The target was acetolactate synthase from Rhodobacterales, or possibly a single domain of it. The site comprised a patch of strands, a long adjoining loop, the edge of a helix and the C-terminal tail.

Target sequence: MHLSDVLLDNNPGELWVRFRFIAPKIGSDIGRIGYDVASVDMEHLCQTLAVTYVAKYELDAARVVISLSDRPIEFGRTSPDATQFFEAYRLEQSRCIWEGL

Starting nanobody, numbered sequentially along the chain: QVQLQESGGGLVQAGGSLRLSCAASGRTDSIAFIGWFRQAPGKEREFVATIILKLNDMYYTDSVKGRFTISRDNAKNTVYLQMNSLKPDDTAVYYCAAIKRRRPVLNRAEDYNYWGQGTQVTVSS

Computed backbone of the complex, before any changes:
Amino acid sequence: MHLSDVLLDNNPGELWVRFRFIAPKIGSDIGRIGYDVASVDMEHLCQTLAVTYVAKYELDAARVVISLSDRPIEFGRTSPDATQFFEAYRLEQSRCIWEGL
Amino acid sequence: QVQLQESGGGLVQAGGSLRLSCAASGRTDSIAFIGWFRQAPGKEREFVATIILKLNDMYYTDSVKGRFTISRDNAKNTVYLQMNSLKPDDTAVYYCAAIKRRRPVLNRAEDYNYWGQGTQVTVSS
């Protein structure tokens, strides 16, 4: 798993920071990681990587969006063969509060 | 639980436009995604577009990007599919579908919990 992109998104009128990861195992036929396991990883990434990033660059981020994709895909696209998972968190006092996508 | 009703289908010439609507009713606060699938005769149901309601993020299959636009109204209970530059290959029954919040996977029909009855779109050459 590796970070592919960080997008700073001012739509819809507040700052959202999108952390986009490539995680080949979520689409693998062998040793496949399902959503339940991946959601624990996404929460951990928010609480560790996203919180640190937001603090380092002094961003007034209202929301963090974590996405996983099994392959590189342009933002706003999908394909029949792709597996993508998403979670959203609100930041409060350096804590990621799950918003329940 | 959740009921989905499509409207706006019909017959149109190639190059024309149609706007489909999907009205959602019932426990709509439990829905994470609302999207569109289509099924042409003799083919499997295929993903067209979806919107992640909480984020207002739109995702499209490659064959419709640039021609189709998914959107929602401010009331949040109606989702639209604006279809422009229609081609005969777009002829299909179009289905509105929705996923519960607990398992948001966007492009697989088997993961969608609620389905409308379908609306026919026919594009003549």

All structures and outcomes were computed, and none rests on a binding measurement. At the start, the binder's CDR2 lay across the target's strands, its framework met the loop around target Arg77, and CDR3 reached target Tyr35, Phe86 and Leu101. Each design was built from, and compared with, the best one so far, called the reference.

The first design combined F33T in CDR1 with I52F in CDR2 and was predicted to bind far worse. Binder Ile52 had packed against target Phe86, which binder Phe33 only grazed. The mutant could not be placed confidently, so crowding by the new ring and loss of the old one both remained possible causes.

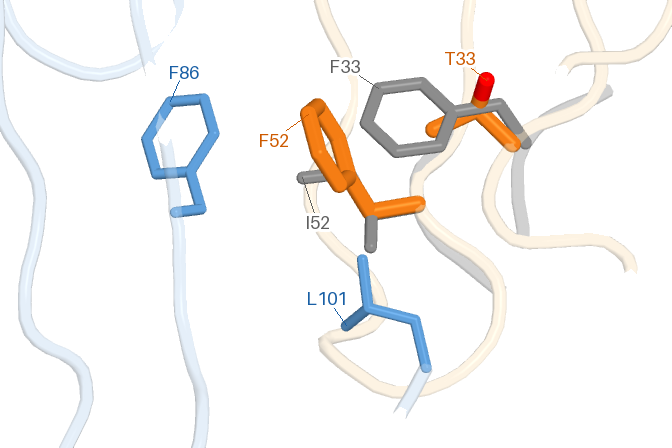
I52F and F33T near target Phe86 and Leu101, with old side chains in gray, new ones in orange and target residues in blue. In every panel, a dashed line is a polar contact in that particular model; only those that persist from model to model count as bonds in the text.

With R102G and V105S in CDR3, predicted binding improved, and this design became the reference. Binder Arg102 had only brushed target Tyr35 and Leu101, whereas the glycine formed a backbone-to-backbone hydrogen bond with Leu101, perhaps helped by its flexibility. Ser105, like the valine, made only marginal contact, and binder Leu106 exchanged target Thr78 for Gln84.

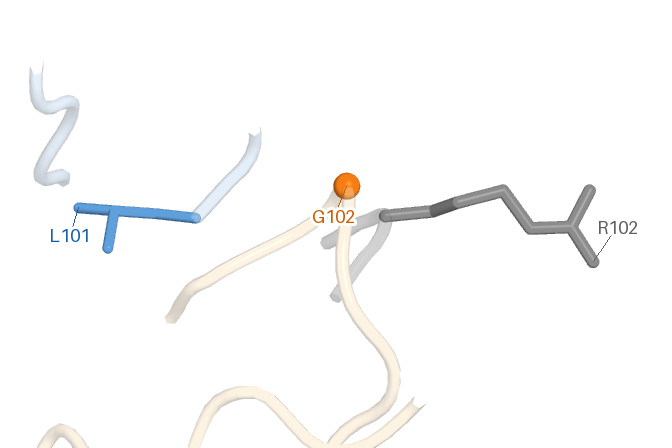
R102G beside target Leu101.

The pairing of F33D with L106G was far inferior by the score and gave no reliable pose. Binder Phe33 had no persistent target contact, but Leu106 had rested on target Gln84 and Phe86. Glycine may have left that surface uncovered, although the aspartate could also have disturbed the nanobody itself.

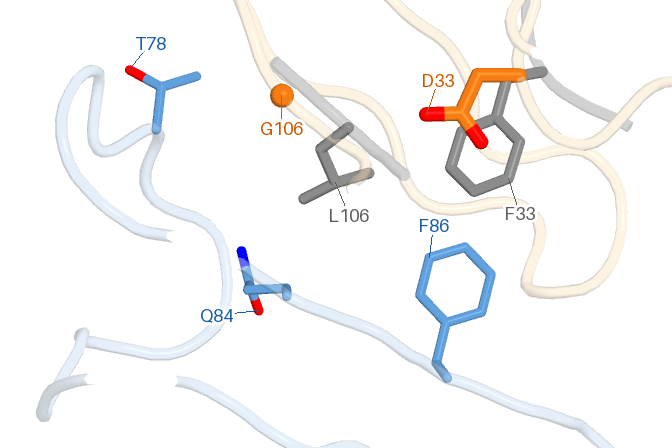
L106G and F33D with target Thr78, Gln84 and Phe86.

I99M and P104G, both in CDR3, were together superior by the score and were carried forward. Binder position 99 made no lasting target contact with either side chain. Gly104 gave up the proline's packing on target Tyr35 and Leu101, but neighbouring Ser105 now lay against target Thr83 and hydrogen-bonded to the Gln84 backbone, while binder Arg101 gained packing on target Gly100. A more pliable loop may have settled closer to the strand.

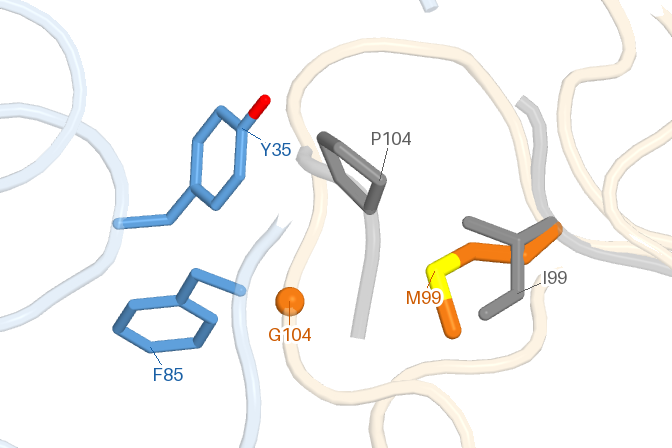
P104G and I99M with target Tyr35 and Phe85, the old binder laid onto the new pose.

A design carrying R101S and N107H was predicted to bind worse. Ser101 hydrogen-bonded to the target's Gly100 backbone but lost the arginine's packing on Leu101. Binder Asn107 had bonded to target Thr78 and the backbones of Ser79 and Ala82, and histidine kept only the Ala82 bond, suggesting that the compact amide fitted this loop better. Binder Tyr60 and Ser105 also lost a hydrogen bond each.

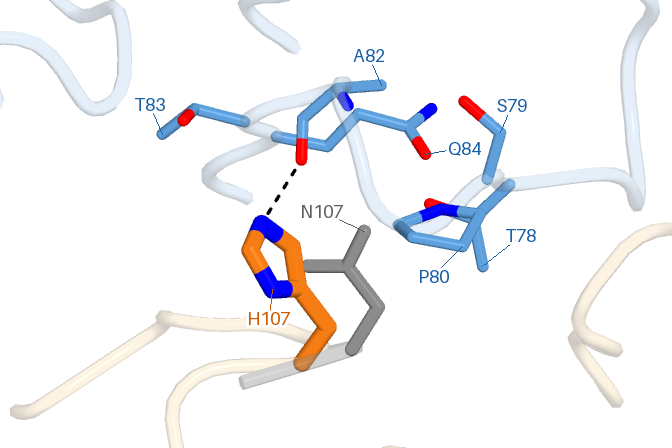
N107H against target Thr78, Ser79, Pro80 and Ala82.

A32S in CDR1, together with E110K in CDR3, was predicted to bind better and supplied the new reference. Binder Ser32 packed on target Leu101, which the alanine had hardly reached. Lys110 brought a like charge near target Arg32, where the glutamate had had no regular contact. However, binder Arg108 lost its own proximity to that arginine and gained a hydrogen bond to the target's Ala82 backbone, which may have offset the repulsion.

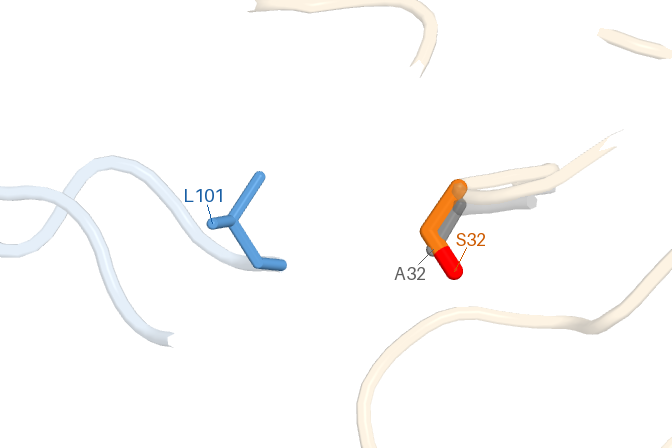
A32S beside target Leu101.

G104R, made alone, was inferior by the score. The arginine touched target Tyr35, Gln84 and Phe85 as lightly as the glycine had. Although binder Arg103 gained packing on Tyr35, Ser105 lost its hold on target Thr83 and Gln84, and binder Arg101 lost target Gly100. Glycine therefore seemed to matter through the loop shape it allowed.

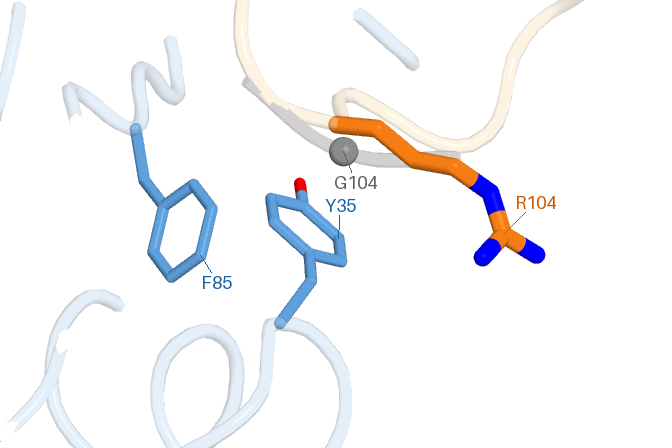
G104R near target Tyr35 and Phe85.

The single CDR3 mutation D111S was superior by the score and was retained. Neither residue made a steady contact with the target, and binder Lys54 and Leu55 both ceased to pack on target Leu101. The contacts did not explain the gain.

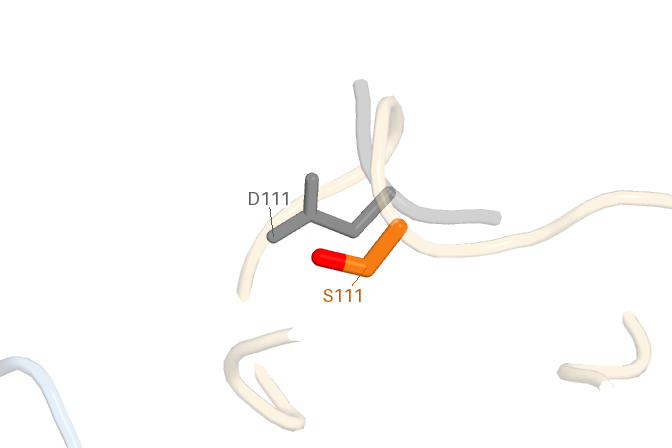
D111S, with no target residue close enough to be drawn.

When S32G was combined with Y59L in CDR2, predicted binding fell sharply and no dependable pose emerged. Binder Ser32 had contacted target Leu101, and Tyr59 had spanned target Gly76, Arg77 and Phe86. Leucine may have been unable to cover the surface served by a broad ring, though the two losses could not be separated.

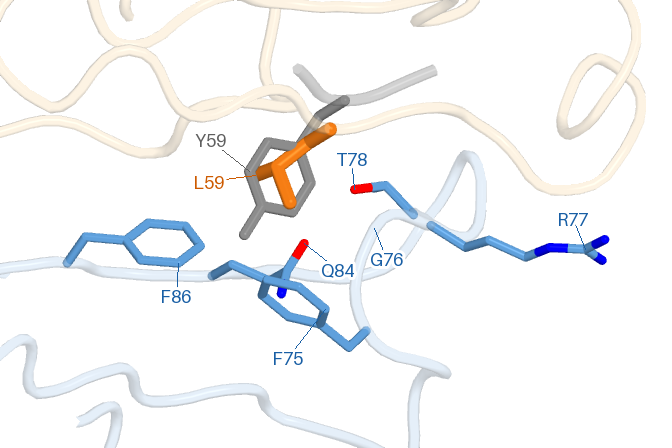
Y59L among target Gly76, Arg77, Thr78 and Phe86.

The design with D57E and G104L was predicted to bind far worse, and its placement was uncertain. Binder Asp57 in CDR2 had formed a salt bridge with target Arg18; glutamate preserved the charge but lengthened its reach. Leucine replaced a glycine that only skimmed the target and, like arginine before it, may have disfavored the close-fitting shape of CDR3.

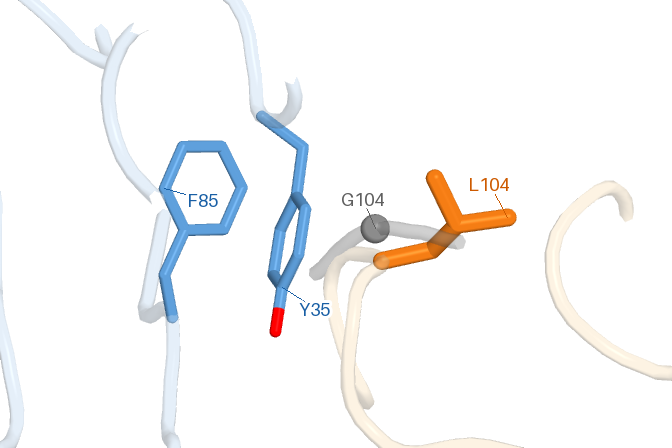
G104L near target Tyr35 and Phe85.

K54R with G104A proved far inferior by the score. Binder Lys54 had packed on target Glu99 and hydrogen-bonded to its backbone, whereas the arginine bonded to the Gly100 backbone and lay on Leu101. Ala104 gained packing on target Tyr35, but binder Gly102 lost its bond to Leu101 and Ser105 left target Thr83. The new contacts apparently did not repay the rearrangement.

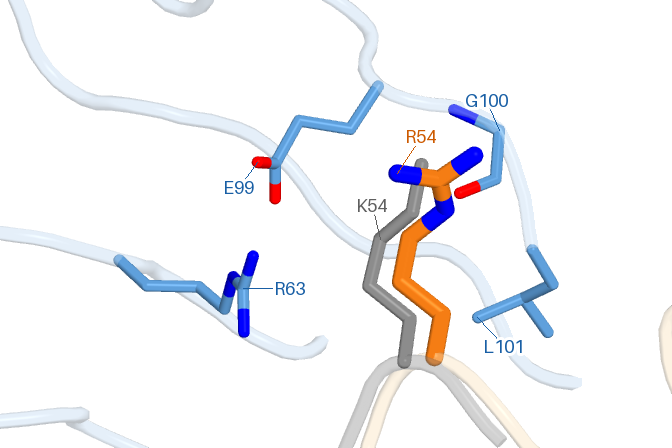
K54R with target Arg63, Glu99, Gly100 and Leu101.

The adjacent CDR2 mutations K54Y and L55D gave much weaker predicted binding, without a credible pose. Tyrosine removed the binder amine that had engaged target Glu99. Binder Leu55 had nestled against target Trp16, Arg63 and Val65, a largely hydrophobic surface where a carboxylate would probably be costly to bury, despite the nearby arginine.

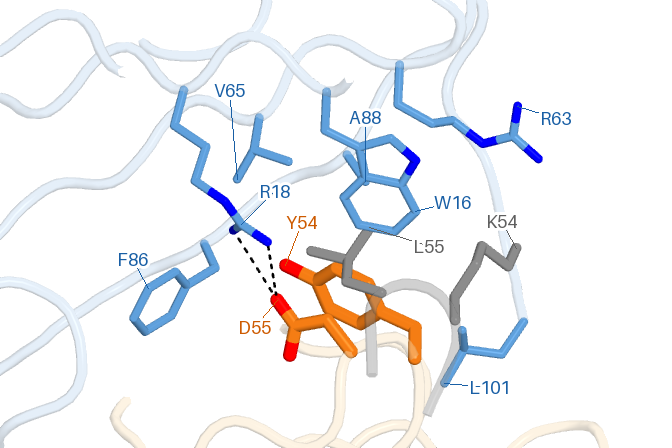
K54Y and L55D with target Trp16, Arg63, Val65 and Leu101.

By the score, G104A with S105V was far inferior. Ala104 made only glancing contact, as the glycine had. Val105 still packed on target Phe85 but lost Thr83 and, lacking a hydroxyl, the hydrogen bond to the Gln84 backbone. This suggested that the serine's polar anchor mattered, although the alanine may have shared the responsibility.

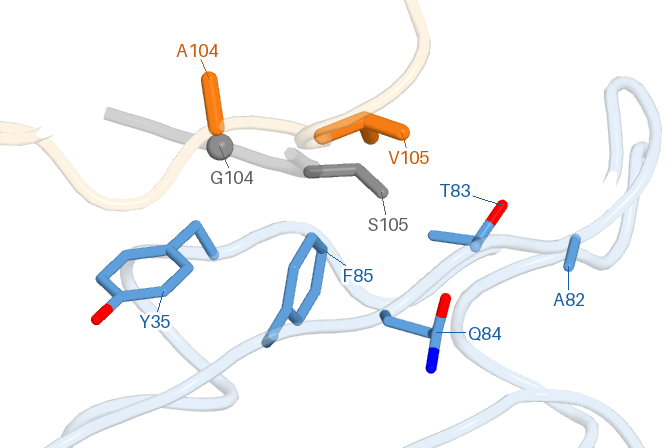
S105V and G104A with target Tyr35, Thr83, Gln84 and Phe85.

Introducing K54H and R103L produced a design predicted to bind far worse, for which no pose could be trusted. Binder Arg103 had by then only a slight contact with target Tyr35, while Lys54 held target Glu99. Histidine may have been too short to keep that bond, but the removal of two positive charges could also have contributed.

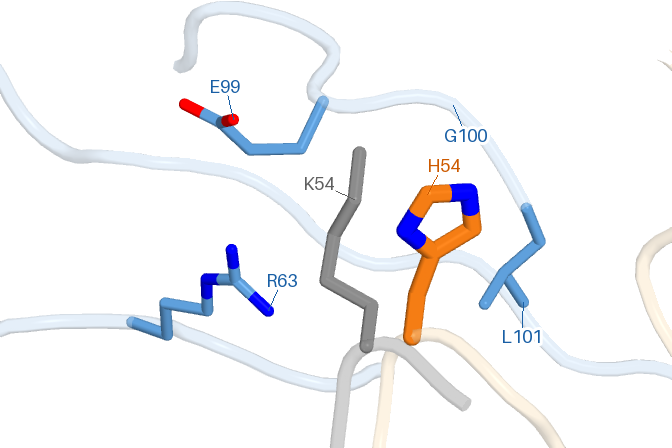
K54H near target Glu99, Gly100 and Leu101.

S105I and R108V together were far inferior by the score. Ile105 preserved the packing on target Thr83 and Phe85 but not the bond to Gln84. Binder Arg108 had hydrogen-bonded to target Thr83 and the Pro80 and Ala82 backbones, whereas valine made no lasting contact. Binder Arg101 and Gly102 also lost their hold on the target's tail, consistent with CDR3 shifting once these polar anchors were gone.

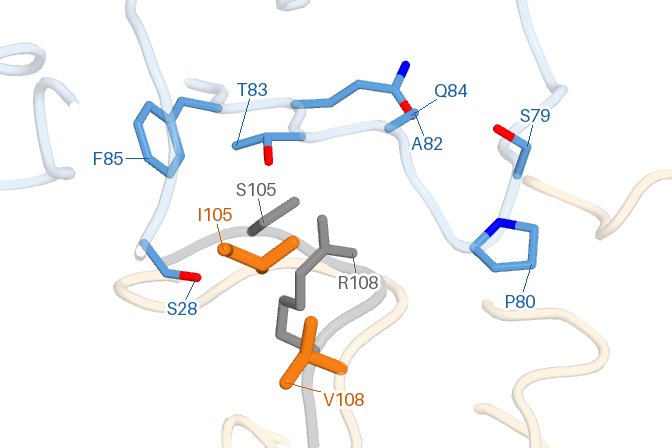
S105I and R108V along target Pro80, Ala82, Thr83, Gln84 and Phe85.

For I52L with N107H, predicted binding was far worse. Binder Leu52 kept target Phe86 but lost the isoleucine's contact with Leu101. His107 lay against target Ser79 and Pro80 without any of the asparagine's three hydrogen bonds. As in the earlier histidine design, binder Tyr60 lost its backbone bond to target Gly76, hinting that the ring unsettled this target loop.

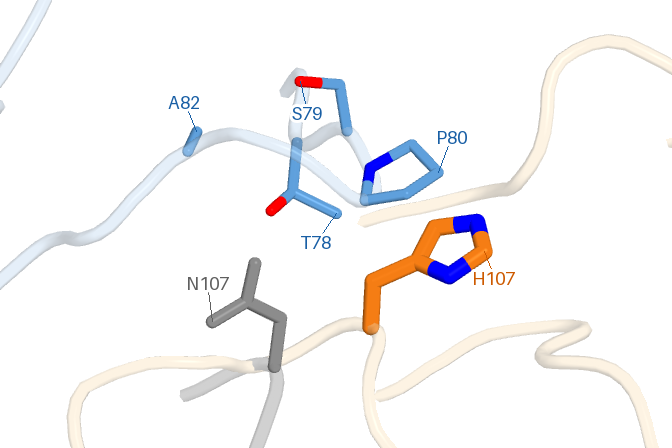
N107H beside target Thr78, Ser79, Pro80 and Ala82.

The best design overall carried A32S, I99M, R102G, P104G, V105S, E110K and D111S. It was predicted to bind far better than the starting nanobody, with a confidently modelled interface.

Its sequence was: QVQLQESGGGLVQAGGSLRLSCAASGRTDSISFIGWFRQAPGKEREFVATIILKLNDMYYTDSVKGRFTISRDNAKNTVYLQMNSLKPDDTAVYYCAAMKRGRGSLNRAKSYNYWGQGTQVTVSS

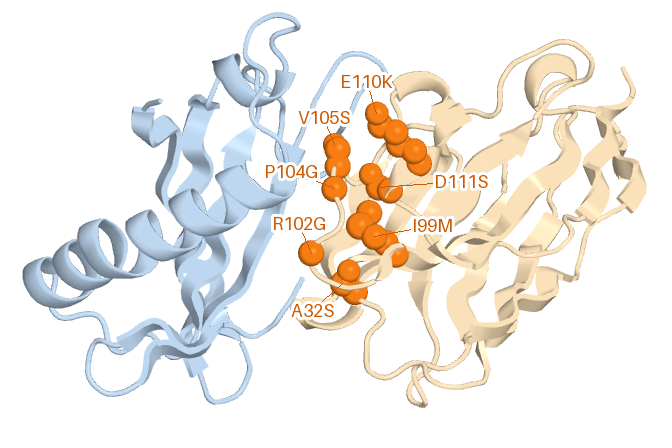
The final complex, with the target in pale blue, the binder in pale orange and the side chains that differ from the start as orange spheres.

Taken together, the predictions favored hydrophobic cover on the target's strands: binder Ile52, Tyr59 and Leu106 around target Phe86, and Leu55 on target Trp16 and Val65. Binder Asp57 and Asp62 paired with target Arg18 and Arg77, while the Tyr60 backbone bonded to target Gly76 and Thr78. The target's tail was held by binder Ser32, Lys54, Arg101 and the Gly102 backbone.

In CDR3, the predictions favored glycine at positions 102 and 104, followed by hydrogen-bonding side chains directed at the target from Thr78 to Gln84: a small serine at 105, asparagine at 107 and arginine at 108. They disfavored any side chain tried at 104, hydrophobic residues at 105 or 108, histidine at 107, and replacement of Lys54 or the hydrophobic contacts. Only the preferences for Gly104 over arginine and Ser111 over aspartate were isolated; the other substitutions were judged in pairs, so their individual effects remained inferences.